# Designing a nanobody against an AbiEi antitoxin domain protein

The target is a bacterial AbiEi antitoxin C-terminal domain-containing protein.

Target sequence: MNNKEKIRISNIEKTIIDCLTYPRYCGGITEIAKGIWIVKDKLDYKTLLNYVNRQNKNVVAKRLGYLLELLNIGDSNIILGLKKYVRDRYDLFDPTLSVKRIDRNSWRLIDNVGQKQIKNIIRF

Starting nanobody, numbered sequentially along the chain: QVQLQESGGGLVQAGGSLRLSCTASGRTSSIKMMGWFRQAPGKDREFVAAIAWDGYLTDNAGSVKGRFTISRDNAKNTVYLQMNSLKPEDTAVYYCAANLTYDYGDPDFYDYWGQGTQVTVSS

The predicted pose of the binder on its target:
């Protein structure tokens, strides 16, 4: 791979992880999900998981895992790796939105966005 | 541009109660979440309780659930932590924190911090 190709791949994965860490800088979870969907065929899931592990924040791993499942992308290796971050405490799915919707899930996230809004990104 | 001032700490016997207060000043209209954290000597800062400024969410750490209650008075820009059935392991410096988003469990996400107030629970 040339340097430009490597830089683009690393920048895509790191950008996703940074956005999941601070969703307010990226327009919230729905906009991040749209970004993931647009680049889904270019994602290196091993690299994504490596960035999650380096940052080592439970909520980031959980947001990514739930999004991958809702978008029906990723593989069993990244899902298993992200599930290791699930503990007893709940975290918020989209910190830019009020918690008027309280839908808890197996990722120990409070889904204040709604599954339909994310799944509708998958346009068939 | 937000300042936080804690009060209400002190020395109390096990089984007793304390009420902590945290008053926000400055540009308080942007606050979304207020929380309490604590740090015992030699330990990491840990989550205690949080309340959304719009009132839709409160949450407590498992270790204080049923004993501590977080509440707010938005007219006074103040949050309270009512601490009942206190135990020696509750001894710590208690910090108030404010966040411009609704994230609440990780101290790294809070934008503003108070100076802390000491709570000491004797056996």
């Amino acid at each position: 791979m040339n340097n430009k190709e490597k830089i683009r791949i690393s920048n895509i994965e790191k950008t996703i992880i940074d956005c999941l860490t601070y969703p307010r800088y990226c327009g919230g979870i729905t906009e991040i999900a749209k970004g993931i969907w647009i680049v889904k065929d270019k994602l290196d899931y091993k690299t994504l998981l490596n960035y999650v592990n380096r940052q080592n924040k439970n909520v980031v791993a959980k947001r990514l895992g739930y999004l991958l499942e809702l978008l029906n992308i990723g593989d069993s290796n990244i899902i298993l790796g992200l599930k290791k971050y699930v503990r007893d405490r709940y975290d918020l799915f989209d910190p830019t939105l009020s918690v008027k919707r309280i839908d808890r899930n197996s990722w120990r996230l409070i889904d204040n966005v709604g599954q339909k809004q994310i799944k509708n990104i998958i346009r068939f | 541009q937000v300042q936080l001032q804690e009060s209400g700490g002190g020395l109390v016997q096990a089984g007793g109660s304390l009420r902590l207060s945290c008053t926000a000043s400055g540009r308080t209209s942007s606050i979304k979440m207020m929380g309490w954290f604590r740090q015992a000597p030699g330990k990491d800062r840990e989550f205690v309780a949080a309340i959304a400024w719009d009132g839709y969410l409160t949450d407590n750490a498992g270790s204080v659930k049923g004993r501590f209650t977080i509440s707010r008075d938005n007219a006074k820009n103040t949050v309270y932590l009512q601490m009942n059935s206190l135990k020696p392991e509750d001894t710590a410096v208690y910090y108030c924190a404010a966040n411009l988003t609704y994230d609440y469990g990780d101290p790294d996400f809070y934008d503003y911090w108070g100076q802390g107030t000491q709570v000491t629970v004797s056996s």

Every structure and effect on binding described here is computed, based on a model's assessment of the interface, and none has been measured.

Design 1. Gly105Asp/Asp108Glu has a strongly negative predicted effect relative to the starting nanobody. Both positions lie in the binder's CDR3 loop, where the Gly105 backbone hydrogen-bonds to target Arg89 and Asp108 forms a salt bridge with target Lys57. The variant cannot be placed reliably on the target, so we cannot see what becomes of these contacts or tell which mutation is responsible. The starting nanobody remains the incumbent, the best design so far.

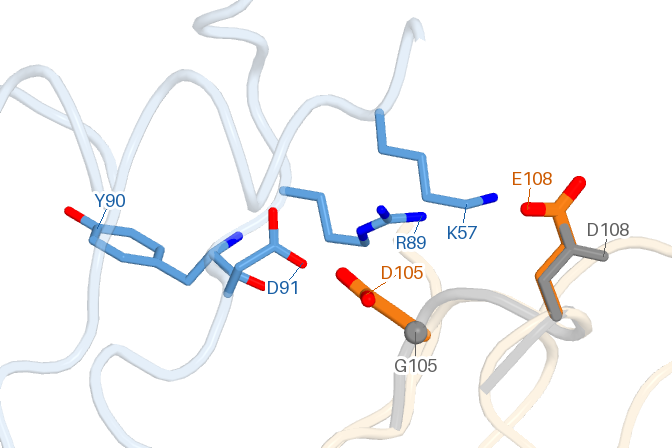
Gly105Asp/Asp108Glu, overlaid on the earlier pose near target Lys57 and Arg89, with old side chains in gray, new ones in orange and target residues in blue. Each close-up shows one of several predicted models, with close polar atoms joined by dashes; the text counts only contacts that most of the models share.

Design 2. For Tyr56Ser, in CDR2, the predicted effect is positive. The tyrosine rests against target Lys100, whereas the serine sits against neighboring Val99. A small side chain may let CDR2 settle more comfortably along this target loop. This design becomes the incumbent, and Ser56 is carried forward.

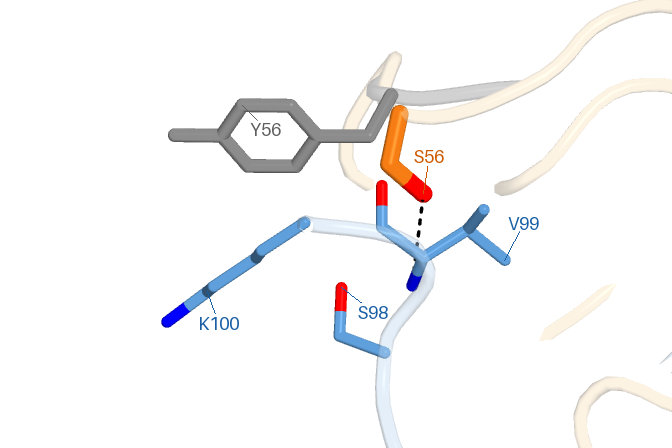
Tyr56Ser beside target Ser98, Val99 and Lys100.

Design 3. Tyr102Phe/Asp106Glu, both in CDR3, gives a large negative predicted effect. Phe102 preserves the tyrosine's backbone-to-backbone hydrogen bond with target Pro95 and its packing against Pro95, Leu97 and Ser98. The visible change is at 106, where the longer glutamate pairs with target Arg89 in place of Lys57. That switch is a plausible cause, although the missing tyrosine hydroxyl cannot be ruled out. Neither mutation is kept.

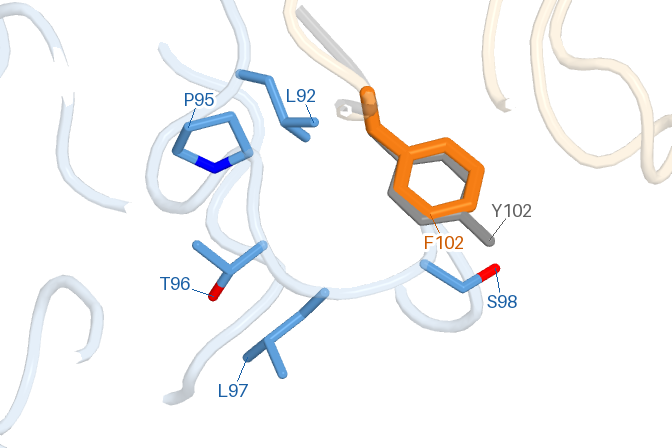
Tyr102Phe with target Pro95, Leu97 and Ser98.

Design 4. The predicted effect of Ser56Arg is strongly negative. Serine fits against target Val99, but with arginine the model finds no dependable arrangement of the complex. A long, positively charged side chain may be poorly suited to a spot so near target Lys100. Ser56 stays.

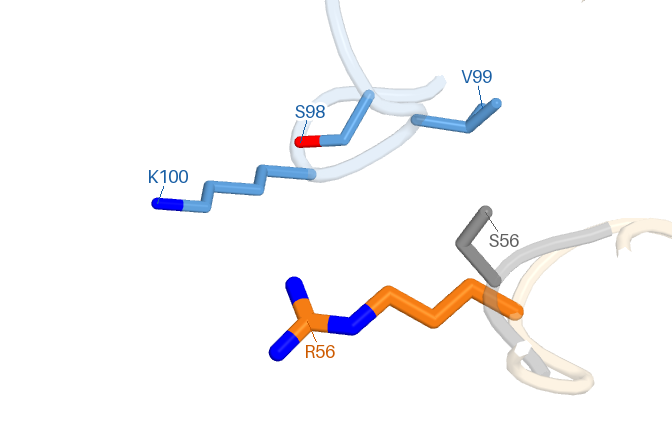
Ser56Arg near target Ser98, Val99 and Lys100.

Design 5. Asp108Thr has a negative predicted effect. Threonine still reaches target Lys57, but a hydrogen bond replaces the aspartate's salt bridge. Since the partner is unchanged, the likely loss is the attraction between opposite charges. The incumbent keeps Asp108.

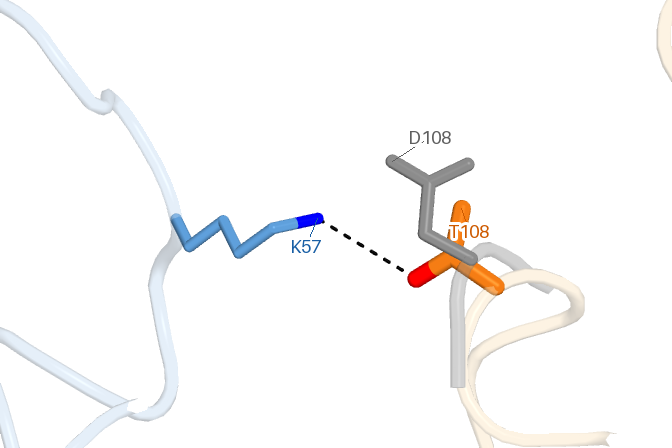
Asp108Thr and target Lys57.

Design 6. With Asp111Glu, in CDR3, the predicted effect is roughly neutral. Aspartate forms a salt bridge with target Arg24, while glutamate makes no persistent contact with the target. This particular bridge therefore seems dispensable, perhaps because the negative charge remains in the neighborhood. With nothing gained, the incumbent stands.

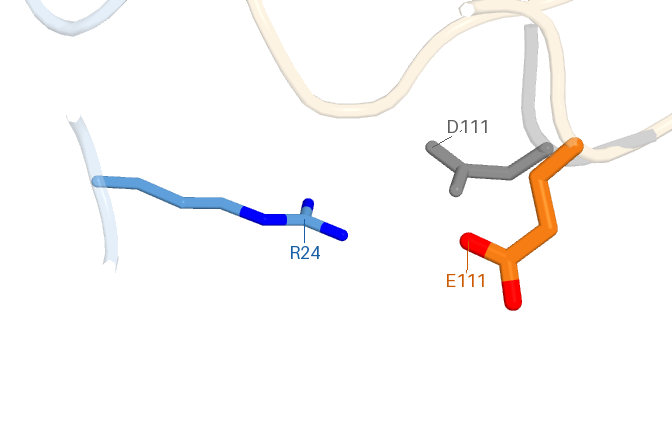
Asp111Glu and target Arg24.

Design 7. Asn99Asp produces a strongly negative predicted effect. The binder's Asn99, in CDR3, has no lasting contact with the target, and the aspartate only grazes target Arg24. These contacts do not explain the result. Asparagine might help shape the loop, but that is conjecture. The mutation is dropped.

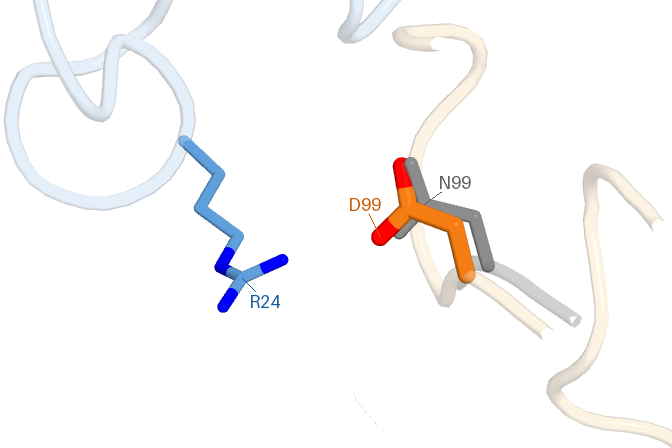
Asn99Asp near target Arg24.

Design 8. For Asp103Trp, the predicted effect is large and negative. Asp103 sits in CDR3, making a salt bridge with Arg63 on a target helix while lying against target Pro95. Tryptophan removes the charge and adds considerable bulk, and the resulting complex is too uncertain to interpret. Either change could disrupt a site suited to a short acid, and Asp103 is retained.

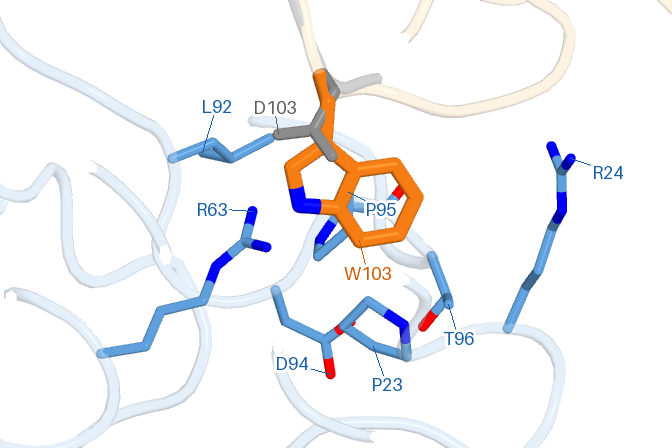
Asp103Trp, overlaid on the earlier pose among target Arg63, Leu92 and Pro95.

Design 9. Asp54Phe/Ser56Lys, both in CDR2, has a sharply negative predicted effect. In the incumbent, Asp54 hydrogen-bonds to target Ser98 and Ser56 touches target Val99. The variant has no trustworthy pose. Phenylalanine's side chain cannot make that hydrogen bond, and lysine resembles the arginine of design 4, so either mutation could contribute. Both are discarded.

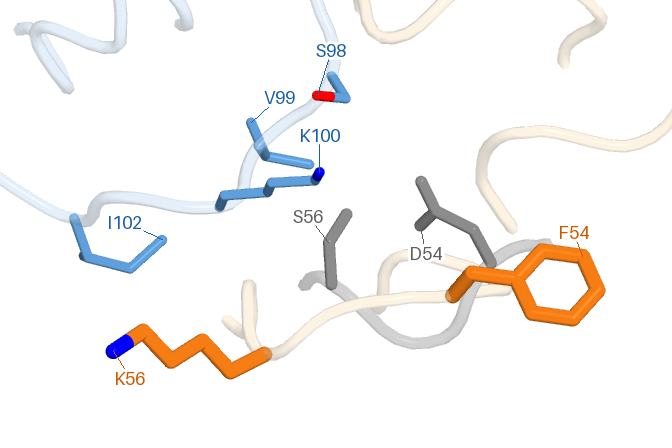
Asp54Phe/Ser56Lys beside target Ser98, Val99 and Lys100.

Design 10. The predicted effect of Thr58Lys/Tyr104Trp is positive. Position 58, in CDR2, makes no sustained target contact with either side chain. In CDR3, Tyr104's hydrogen bond to the backbone of target Tyr90 gives way to tryptophan packing against target Leu92, and Gly105 loses its backbone hydrogen bond to target Arg89. A broad ring on a hydrophobic leucine could outweigh those losses, but Lys58 may contribute indirectly, and neither mutation is tested alone. Both pass into the new incumbent.

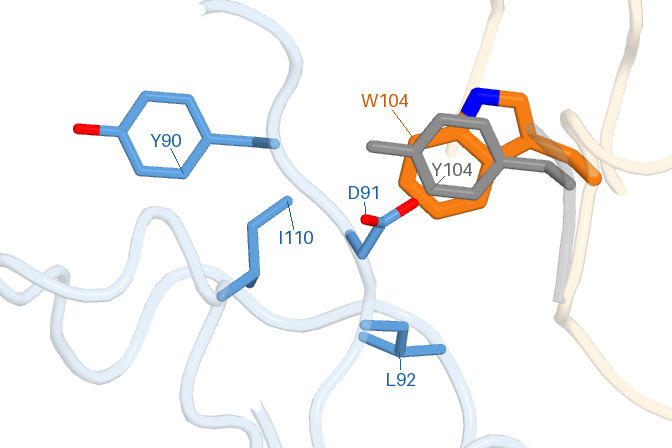
Tyr104Trp with target Tyr90, Asp91 and Leu92.

Design 11. Ser56Tyr restores the original residue, and the predicted effect is negative. In the current incumbent, Ser56 hydrogen-bonds to target Ser98 as well as touching Val99. Tyrosine gives up both contacts and returns to target Lys100. This mirrors design 2 in a different background, strengthening the inference that a small polar residue suits the position. Ser56 is kept.

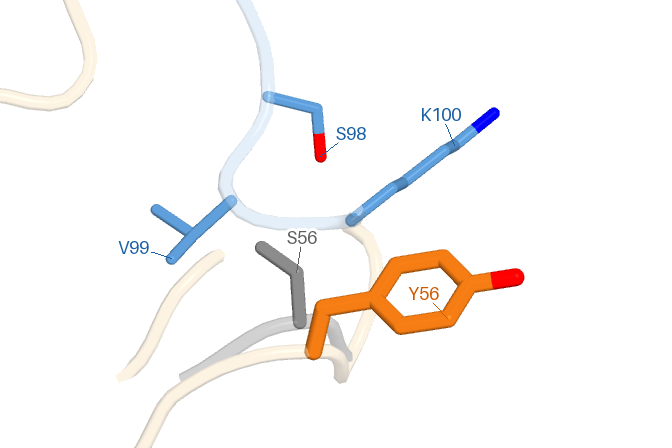
Ser56Tyr beside target Ser98, Val99 and Lys100.

Design 12. Phe109Tyr, in CDR3, leaves the prediction essentially unchanged. Phenylalanine lies against target Tyr22, Lys57 and Val59. Tyrosine keeps Tyr22 and Val59, trades Lys57 for Thr21, and hydrogen-bonds to the Thr21 backbone. The shared aromatic ring probably does the useful work, since the extra hydrogen bond brings no net benefit. The incumbent retains Phe109.

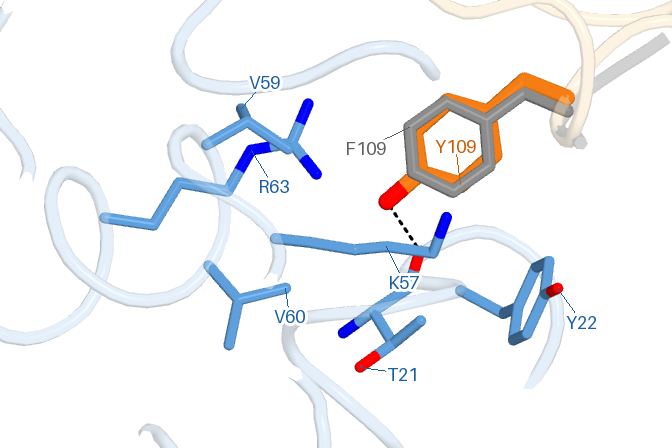
Phe109Tyr among target Thr21, Tyr22, Lys57 and Val59.

Design 13. With Asp59Trp/Asp106Ala, the predicted effect is strongly negative. The binder's Asp59, in CDR2, has no regular partner on the target, whereas Asp106 forms a salt bridge with target Lys57. The variant cannot be positioned with confidence. Alanine's inability to form that bridge is an obvious suspect, although the bulky tryptophan could also interfere. Neither is carried forward.

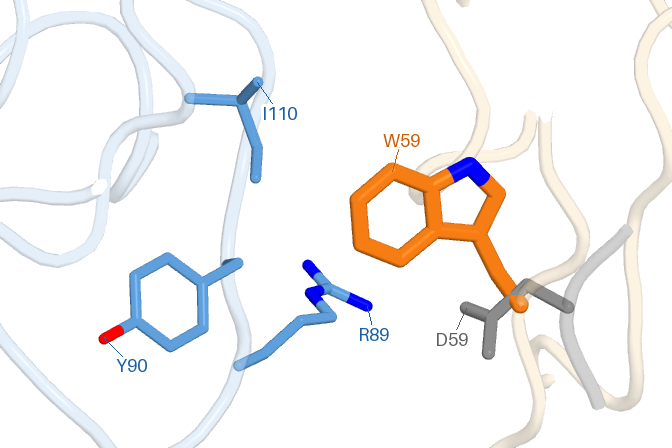
Asp59Trp with target Arg89, Tyr90 and Ile110.

Design 14. Asp111Asn has a negative predicted effect. The salt bridge to target Arg24 disappears and asparagine finds no stable partner, although the binder's Leu100 now rests against Arg24. Compare design 6, where glutamate also loses the bridge but at no evident cost. The difference suggests that negative charge matters here more than the exact pairing. Asp111 stays.

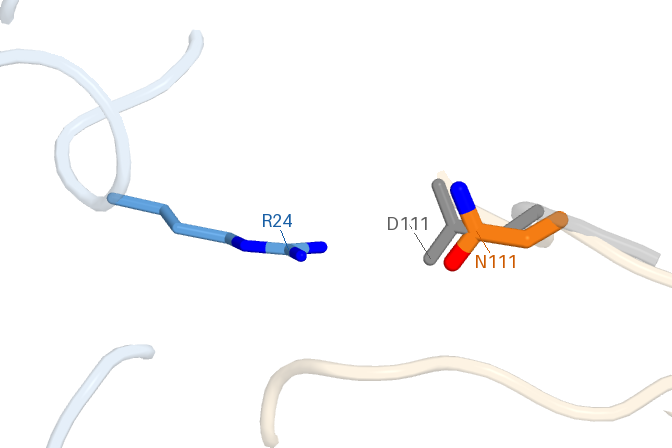
Asp111Asn and target Arg24.

Design 15. Asp59His/Asp106Gly brings a large negative predicted effect. As in design 13, the mutations replace a noncontacting aspartate and the one paired with target Lys57, and no reliable pose emerges. Every design that alters Asp106 has fared much worse, which points to its bridge being important. Each also carries another mutation, however, and Asp59 may have a role of its own. The incumbent is unchanged.

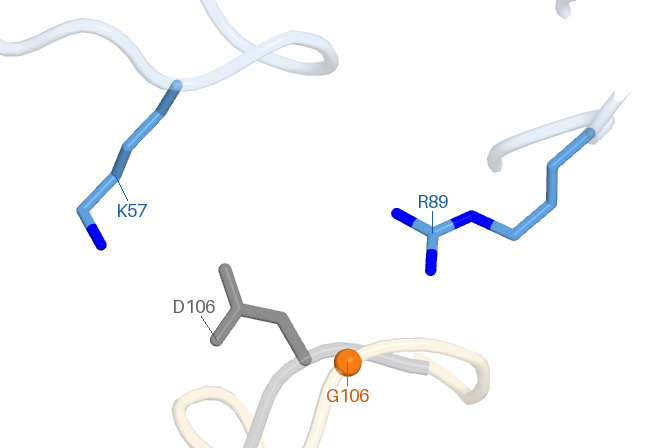
Asp106Gly near target Lys57 and Arg89.

Design 16. For Asp103Tyr, the predicted effect is strongly negative. The salt bridge with target Arg63 and the contact with target Pro95 are lost. Tyrosine instead lies against target Asp91 and hydrogen-bonds to it, while the binder's Phe109 picks up target Thr21. These new contacts apparently cannot compensate. Together with design 8, this argues for a short acid at 103, and the aspartate remains.

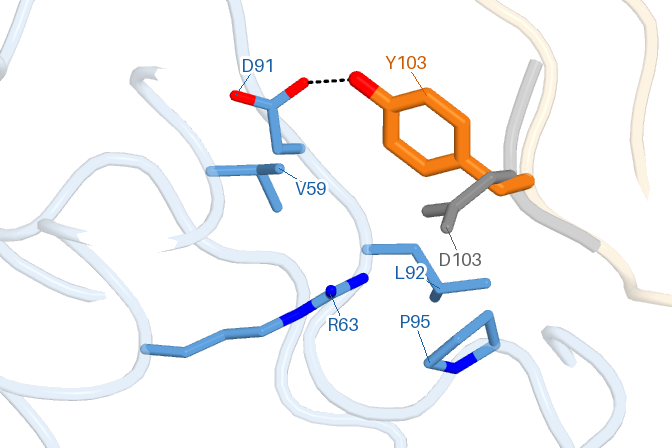
Asp103Tyr among target Arg63, Asp91 and Pro95.

Design 17. Gly105Trp has a positive predicted effect. Gly105 has had no consistent target contact since design 10. Tryptophan lies against target Arg89 and Asp91, and this residue now hydrogen-bonds to Asp91 and to the backbone of target Tyr90. Its broad ring and hydrogen-bonding ability appear to make use of a surface that glycine leaves vacant. The trouble in design 1 is therefore unlikely to reflect a simple need for glycine. This design becomes the incumbent.

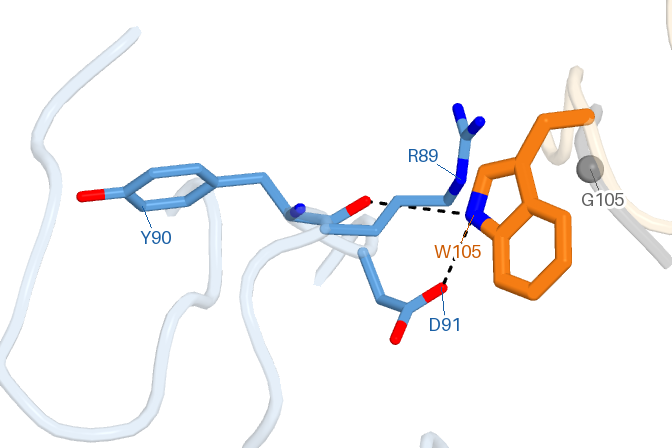
Gly105Trp with target Arg89, Tyr90 and Asp91.

The best design overall is design 17, which carries Tyr56Ser/Thr58Lys/Tyr104Trp/Gly105Trp. Its interface is modelled with confidence, and the combined predicted effect relative to the starting nanobody is strongly positive.

Final sequence: QVQLQESGGGLVQAGGSLRLSCTASGRTSSIKMMGWFRQAPGKDREFVAAIAWDGSLKDNAGSVKGRFTISRDNAKNTVYLQMNSLKPEDTAVYYCAANLTYDWWDPDFYDYWGQGTQVTVSS

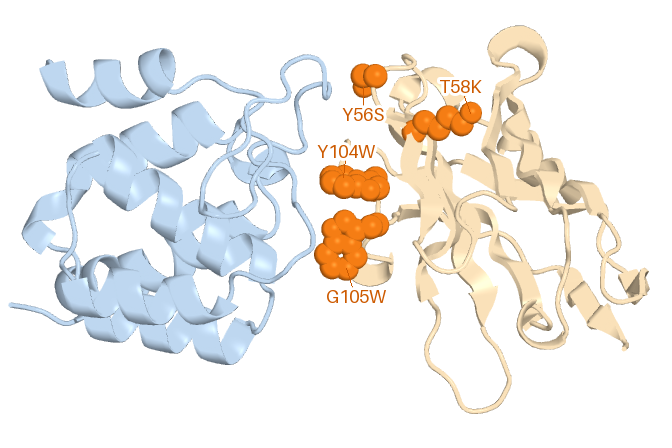
The final complex, with the target in pale blue, the binder in pale orange and the side chains that differ from the start as orange spheres.

Against this target, the predictions favor a CDR3 that meets basic residues with acids. The binder's Asp103 pairs with target Arg63, Asp106 and Asp108 with Lys57, and Asp111 with Arg24. Single mutations support the aspartates at 103 and 108 and either acid at 111, while the case for Asp106 rests on paired mutations.

The predictions also favor aromatic packing alongside those charges: tryptophan at 105 against target Arg89 and Asp91, probably tryptophan at 104 against Asp91 and Leu92, and phenylalanine or tyrosine at 109 against Tyr22 and Val59. The binder's Thr101 and Tyr102 rest on target Pro95, though neither is tested alone. In CDR2, a small polar serine is preferred at 56, where it finally hydrogen-bonds to target Ser98 and the Val99 backbone, flanked by the binder's Asp54 on Ser98 and Leu57 on Val99. The contribution of Lys58 is unresolved.

The changes to avoid, on these predictions, are bulky or positively charged residues at binder position 56, aromatic rings at 103, neutral replacements for the CDR3 acids, and aspartate in place of Asn99.